# Pairing a minibinder with a strand of a YueI family protein

An exposed β-strand offers backbone hydrogen bonds that water can also supply, so a binder must both pair with it and suit the side chains around it. On this YueI family protein from Desulfitobacteriaceae, those surroundings mix charged, polar and nonpolar groups from the strand, nearby loops and a helix.

Target sequence: MSEKQSELEQRLMVGLHGTPELKHHEKVQHLGQFRERIIRLLTKNQVEDNHVYPEIEEALKDPRAIRLLLNGDLAYRYRDKYIKIARKHSKPYTVVNDPSLKGNAGLVVVADHAVDVDKIEVK

Starting minibinder, 77 residues: MNEKVRRVLKKLFPGLKDLTQNGYTFRFIFNGETIVISYNEETTPEEIAATLRGMAYNLLDEPDEEKIEEYLKEILS

Backbone model:
Amino acid sequence: MSEKQSELEQRLMVGLHGTPELKHHEKVQHLGQFRERIIRLLTKNQVEDNHVYPEIEEALKDPRAIRLLLNGDLAYRYRDKYIKIARKHSKPYTVVNDPSLKGNAGLVVVADHAVDVDKIEVK
Amino acid sequence: MNEKVRRVLKKLFPGLKDLTQNGYTFRFIFNGETIVISYNEETTPEEIAATLRGMAYNLLDEPDEEKIEEYLKEILS
Repeated sequence: MSEKQSELEQRLMVGLHGTPELKHHEKVQHLGQFRERIIRLLTKNQVEDNHVYPEIEEALKDPRAIRLLLNGDLAYRYRDKYIKIARKHSKPYTVVNDPSLKGNAGLVVVADHAVDVDKIEVK
Repeated sequence: MNEKVRRVLKKLFPGLKDLTQNGYTFRFIFNGETIVISYNEETTPEEIAATLRGMAYNLLDEPDEEKIEEYLKEILS
């Protein structure tokens, strides 16, 4: 199966099918990640807030956290605050630029397996 | 489109390192940050160019609008 065929099937599932389409819509809202793997999420507005959300450092201390993902739409000055926290706790980070991910997520802290956290957003 | 994006990334971000591609996803290091751009078969050239433009303004210290638009012409052609 070619990579192009797999990607086409994924696109069809978003438009035509329920469960895989739900997973694609879910990923759009979560910087391309499965919802069940997310430990914590901030919206773009929250990342741009002067307040530095301590919930993100708590999430980055979680041994299940493997990576910080940041929306590439955010200017460096806003990303830098949380990047420094990720570095402090020895967690890698990635800046993601994908025009198909039109959701409002500014950053996510993720695991490499389902953690099923009930409340990932900060109020 | 992939070859165009590869060329334009190198022009927009001189000094990028470790550029790799898997399907429609490019990953590289620029100024110590790991950067990913991803798209798919249905992403329009205009959307790709807009994403690359946004990346340039977010990642470059002194983005040059005229040079950026000149490089992006390849995406739109």

All structures and binding changes described here were computed, and none was measured.

In the starting model, the binder's third strand paired with target V95 and N97 through the backbones of T34, V36 and S38. Binder E33 lay against target Y76 and Y93 and formed a salt bridge with target R79. From the binder's second helix, E47 reached target K102, T51 and M55 covered target N97, and N58 hydrogen-bonded to the backbone of target G72.

Each mutant carried one mutation in the binder and was compared with the reference, the best design up to that point.

## The paired strand and the helix beside it

The T34→E mutant's engagement with the target likely intensified, and it became the reference. Threonine had rested against target T94 and paired with the backbone of target V95. Glutamate kept both contacts, adding a hydrogen bond to T94 and a salt bridge with target R67. Its longer reach and negative charge probably suited this pairing of a hydroxyl and an arginine.

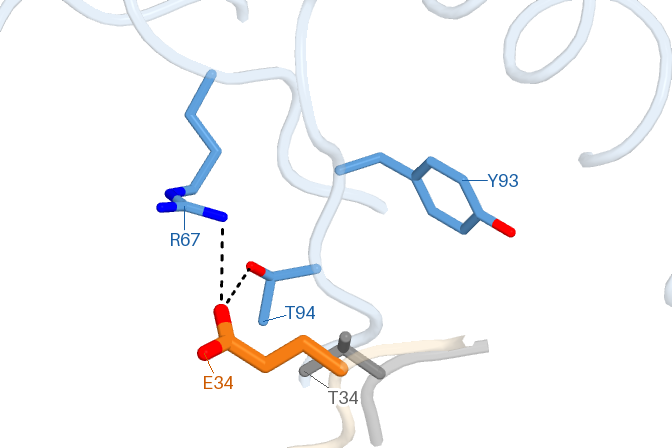
T34→E beside target R67, Y93 and T94, with the old side chain in gray, the new one in orange and target residues in blue. Here and below, any dashes link polar atoms that lie close in one sampled model; the description keeps to bonds found in a majority of the models.

Incorporating V36→Q was predicted to boost affinity, and the mutation was carried forward. The backbone hydrogen bonds to target V95 and N97 persisted, while valine's contact with target T94 disappeared. Elsewhere, binder E33 exchanged a hydrogen bond to target Y93 for contact with target Y76, and binder E47 met target P99. Glutamine made no new contact itself, so the benefit may have been indirect.

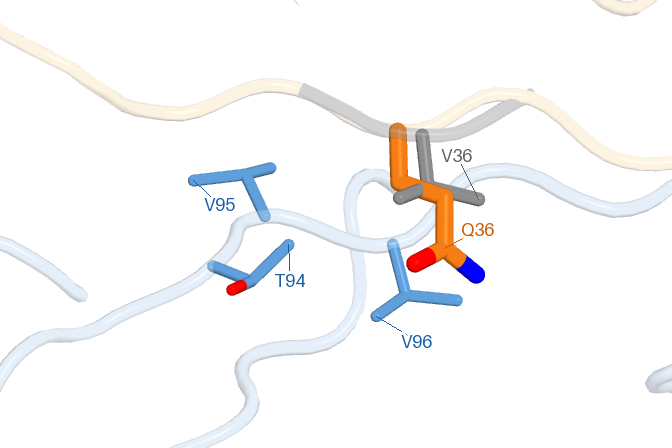
V36→Q beside target T94, V95 and V96.

The N58→T substitution reduced modelled affinity and was set aside. Asparagine had hydrogen-bonded to the backbone of target G72, whereas threonine only grazed target R79. The contacts of binder E33 with target Y76 and binder E47 with target P99 also lapsed. Threonine was probably too short to reach the target loop from the second helix.

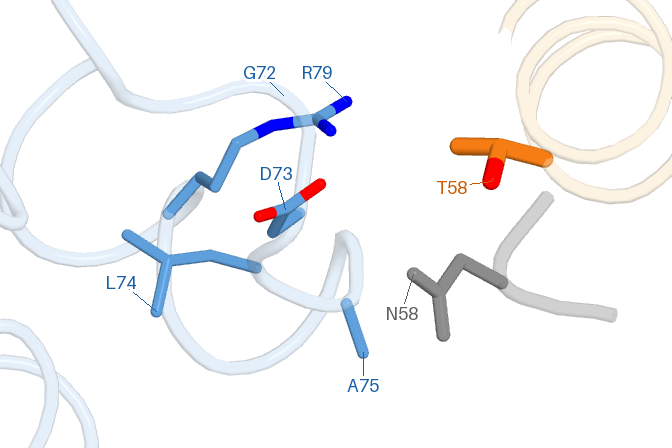
N58→T with target G72, D73, L74, A75 and R79.

Much weaker binding was computed for Q36→Y, so glutamine stayed. Tyrosine preserved the backbone pairing and leaned on target T94, while binder E33 lost contact with target Y76. A rigid ring may have fitted poorly beside the paired strands, although these modest contact changes did not explain so large a loss.

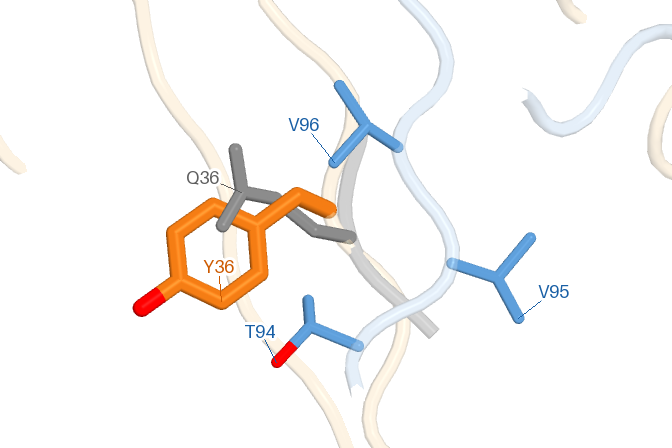
Q36→Y beside target T94, V95 and V96.

Modelled in complex with the target, the L59→F mutant seemed no different as a binder and was not kept. Leucine, on the second helix, had only brushed target R79, while phenylalanine settled against target R79 and V95. However, binder I35 lost its own contact with V95, and binder E47 left target P99. The ring may simply have traded one set of contacts for another.

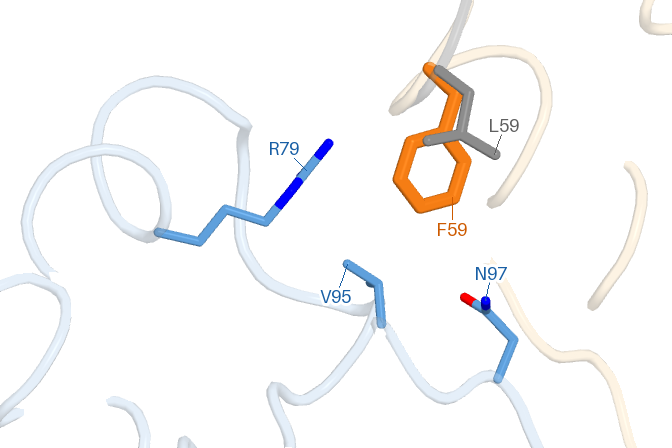
L59→F with target R79, V95 and N97.

## The binder's sheet and third helix

The R27→K mutant's engagement with the target likely remained steady, leaving the reference unchanged. Neither side chain made a lasting target contact from the second strand, and the exchange preserved the positive charge.

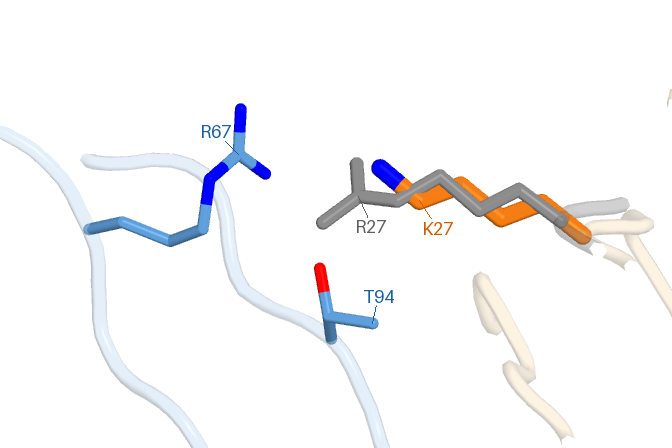
R27→K with target R67 and T94.

Incorporating E33→F was predicted to reduce affinity sharply, and glutamate was retained. Phenylalanine lay against target I83 and Y93 but gave up the salt bridge with target R79 and the contact with target Y76. Binder E34 also lost its hydrogen bond to target T94, and binder E47 its contact with target P99. Nonpolar packing apparently could not replace the polar interactions at this end of the strand.

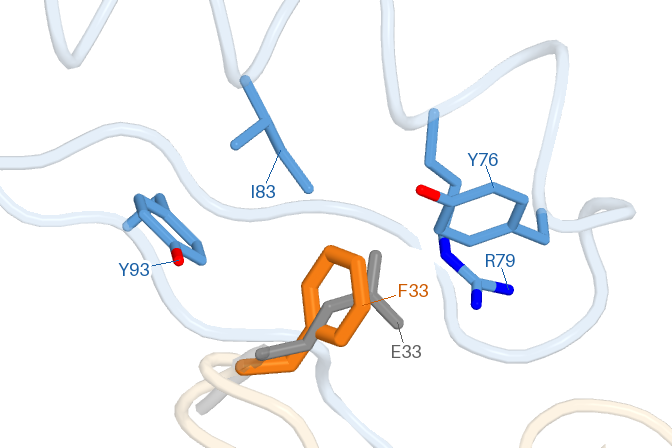
E33→F among target Y76, R79, I83 and Y93.

The K73→E substitution was essentially neutral for predicted affinity and was not adopted. This position on the third helix held no stable contact with the target in either form, so the charge reversal was probably too remote to matter.

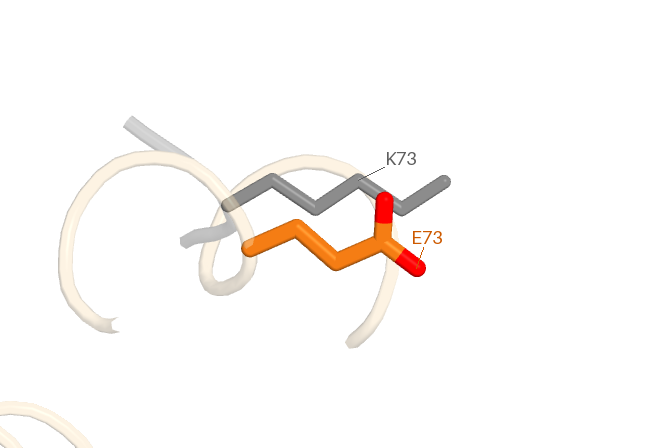
K73→E, with no target residue near enough to be drawn.

## Around target N97 and the neighbouring loops

Tighter binding was computed for I37→M, which became the reference. Both side chains merely skimmed target N97, but their neighbours on the third strand changed. Binder Q36 gained contact with target V96, S38 hydrogen-bonded to target D98, and E33 regained its hydrogen bond to target Y93 while leaving target Y76. Flexible, unbranched methionine may have let the strand seat itself better.

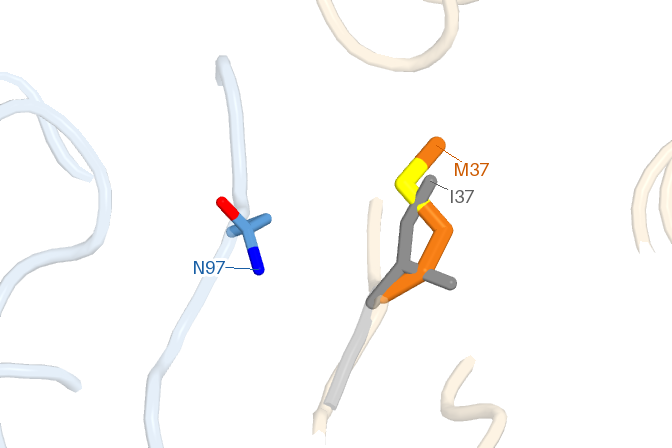
I37→M beside target N97.

In the modelled complex, the G54→N mutant seemed to bind about as well as the reference, and glycine stayed. Glycine had made no regular target contact from the second helix, and asparagine reached only the fringe of target G72 and D73. There appeared to be room for the amide but no firm partner.

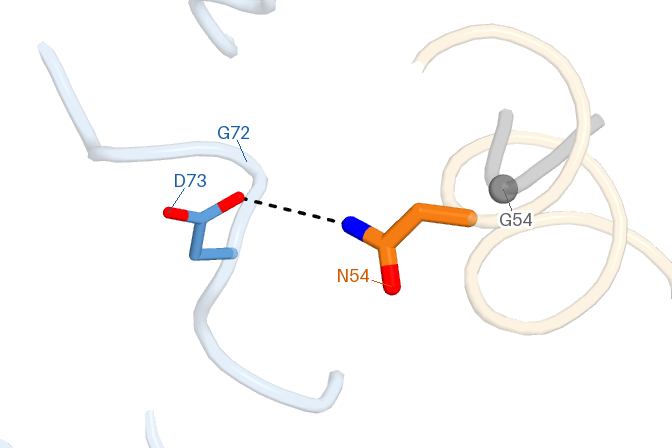
G54→N near target G72 and D73.

The E47→I mutant's engagement with the target likely faded, and the mutation was dropped. Isoleucine replaced the salt bridge to target K102 with packing against target P99. Binder T43 lost its contact with that proline, Q36 left target V96, and E33 lost its hydrogen bond to target Y93. Removing a negative charge near the lysine plausibly cost more than the new packing returned.

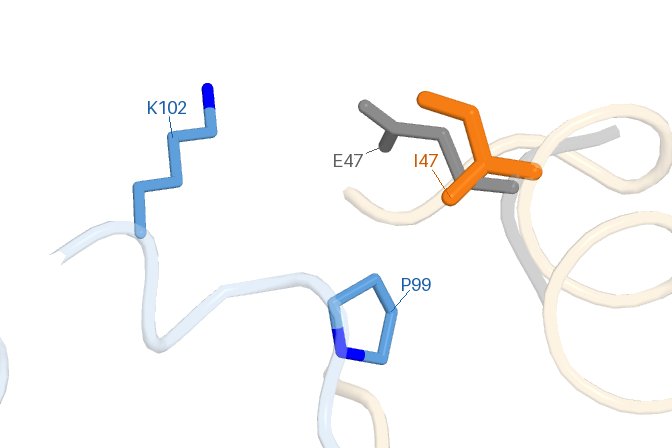
E47→I with target P99 and K102.

Incorporating M37→S was predicted to cut affinity greatly, so methionine remained. Serine had the same marginal contact with target N97, but binder E34 and S38 lost their hydrogen bonds to target T94 and D98, respectively, and binder Q36 parted from target V96. A small polar residue probably gave the strand too little support.

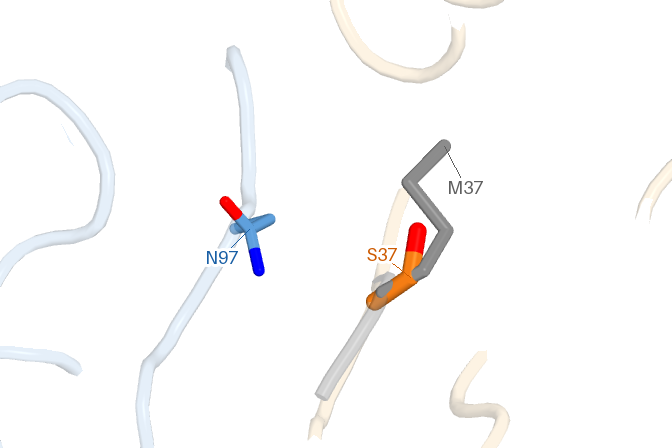
M37→S beside target N97.

The M37→Y substitution greatly reduced computed affinity and was also discarded. Tyrosine pressed against target N97 and P99, touching the target more than methionine had, while binder Q36 lost target V96. Together with the serine result, this suggested that the position depended on side-chain fit more than on direct target contact.

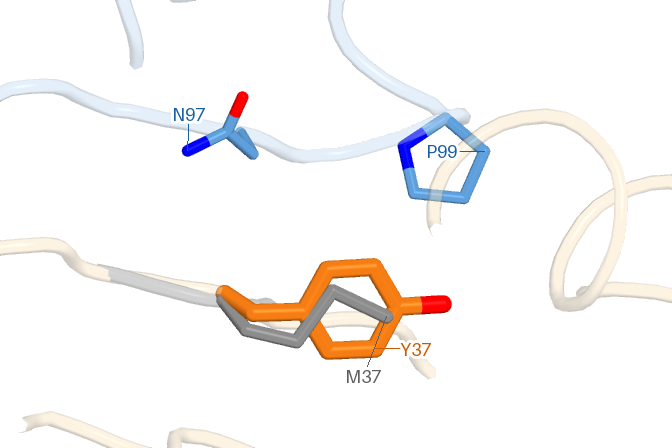
M37→Y with target N97 and P99.

## A binder loop and the target's charged side chains

Tighter binding was computed for Y24→R, and this mutant became the reference. Neither residue made a persistent target contact from this binder loop, so the contacts did not explain the gain.

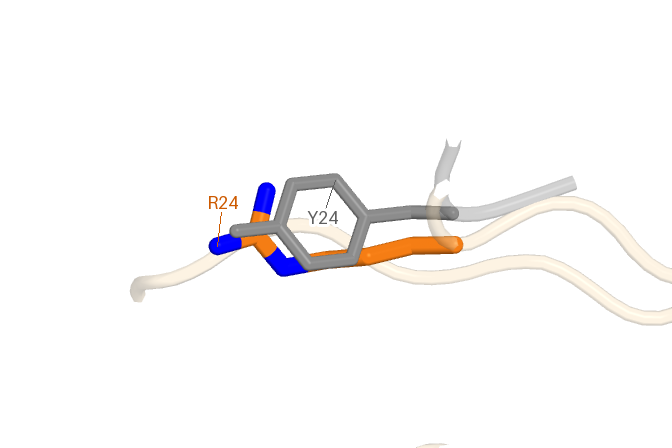
Y24→R, with no target residue close enough to be shown.

Modelled with the target, the E34→W mutant seemed a weaker binder and was not kept. Tryptophan maintained the backbone pairing with target V95 and lay against target Y93, but lost the salt bridge to target R67 and the interactions with target T94. Binder G32 gained a backbone hydrogen bond to Y93, while binder E33 lost its bond to that tyrosine and met target Y76. As with threonine, the lack of a carboxylate was the likely handicap.

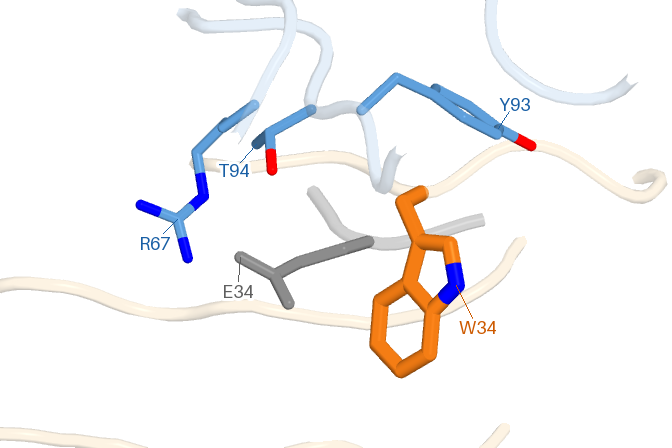
E34→W beside target R67, Y93 and T94.

The E47→D mutant's engagement with the target likely held steady, and the reference kept glutamate. The shorter aspartate made only glancing contact with target P99 and K102, without the salt bridge. Since isoleucine had fared worse, a negative charge near the lysine may have been sufficient even without close pairing.

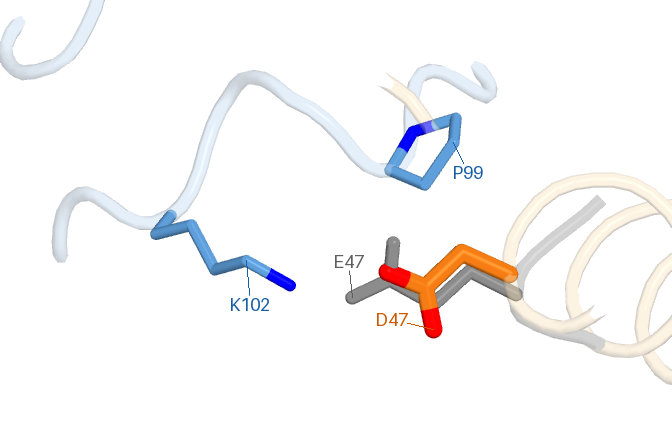
E47→D with target P99 and K102.

## Along the third strand

Incorporating S38→D was predicted to lower affinity steeply, and serine stayed. The backbone still paired with target N97, but serine's hydrogen bond to target D98 gave way to two carboxylates in close proximity. Binder E33 shifted from bonding with target Y93 to touching target Y76, Q36 left target V96, and M37 settled against target N97. Charge repulsion was the most plausible cause of the loss.

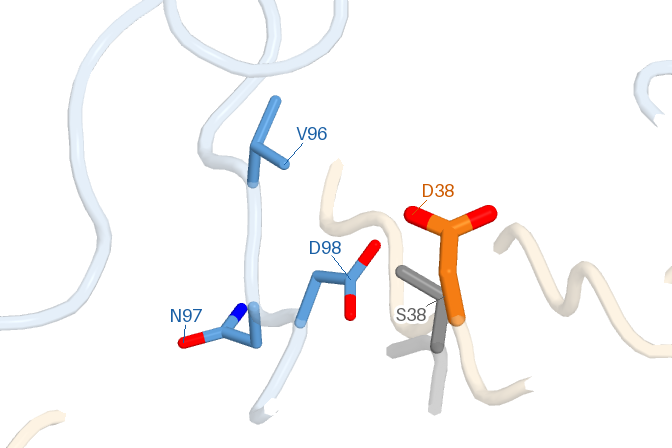
S38→D beside target V96, N97 and D98.

The E33→R substitution severely reduced predicted affinity and was rejected. Glutamate had packed against target Y93 and hydrogen-bonded to it. With arginine, the binder shifted on the target, the new side chain only brushed target L16 and H17, and binder E34 lost its hold on target T94. A positive charge may have been unwelcome near target R79 in the original arrangement.

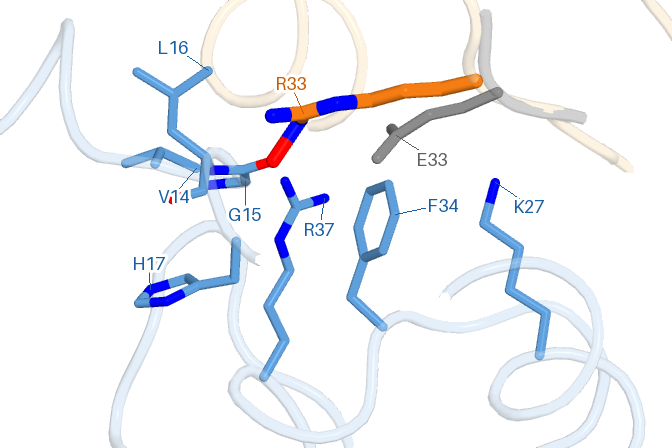
E33→R, with the old binder laid onto the new pose and target V14, G15, L16, H17, K27, F34 and R37 drawn.

Much weaker binding was computed for Q36→Y, this time on the reference carrying M37 and R24, and glutamine was retained. The backbone hydrogen bonds survived, but side-chain contact moved from target V96 to T94. A large loss in both backgrounds pointed to a poor fit for tyrosine itself, though the contacts left the cause uncertain.

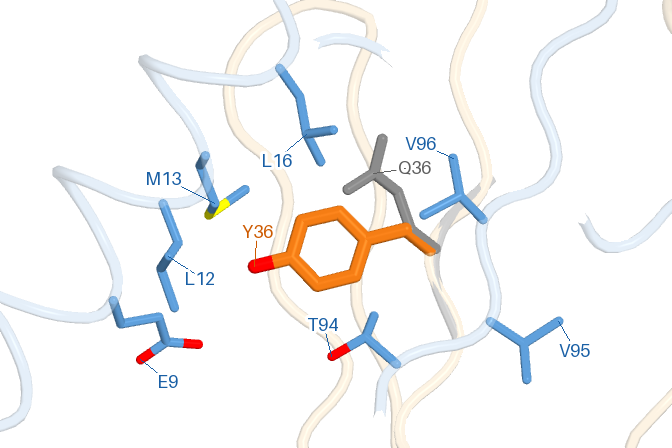
Q36→Y, with the old binder laid onto the new pose and target E9, L12, M13, L16, T94, V95 and V96 drawn.

## The interface as a whole

The best design combined Y24→R, T34→E, V36→Q and I37→M. It was predicted to bind far better than the starting design, and its interface was modelled with confidence.

Final sequence: MNEKVRRVLKKLFPGLKDLTQNGRTFRFIFNGEEIQMSYNEETTPEEIAATLRGMAYNLLDEPDEEKIEEYLKEILS

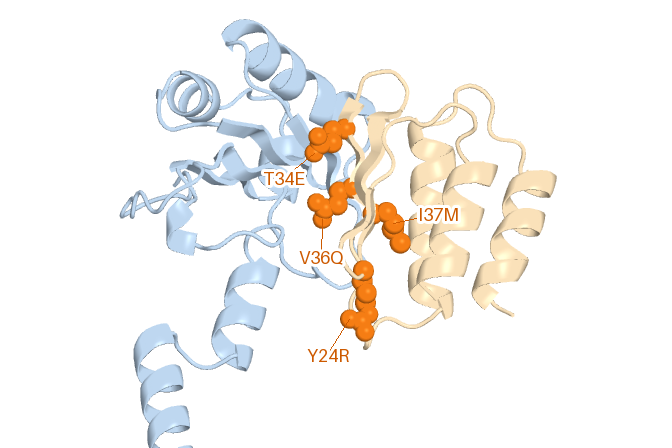
The final complex, with the target in pale blue, the binder in pale orange and the side chains that differ from the start as orange spheres.

The predictions favored a binder strand paired with target V95 and N97 through positions 34, 36 and 38, with I35 resting on V95 and largely polar side chains around it. Glutamate was preferred at binder position 33, by target Y93 and R79, and at 34, by target R67 and T94. Glutamine suited position 36 beside target V96, and serine at 38 offered target D98 an uncharged hydrogen-bonding partner. Methionine was the best residue tried at 37, apparently through its effect on its neighbours, while the preference for arginine at 24 remained unexplained.

On the binder's second helix, the models favored an acidic residue at 47 near target K102 and asparagine at 58 for the backbone of target G72. Binder T43, T51 and M55 covered the surface around target N97 and P99 but, like I35, were never varied. The predictions argued against the aromatic residues tried at binder positions 33, 34, 36 and 37, and against serine at 37, isoleucine at 47 and threonine at 58. They also strongly disfavored a positive charge at 33 or a negative one at 38, each of which would face a like charge on the target.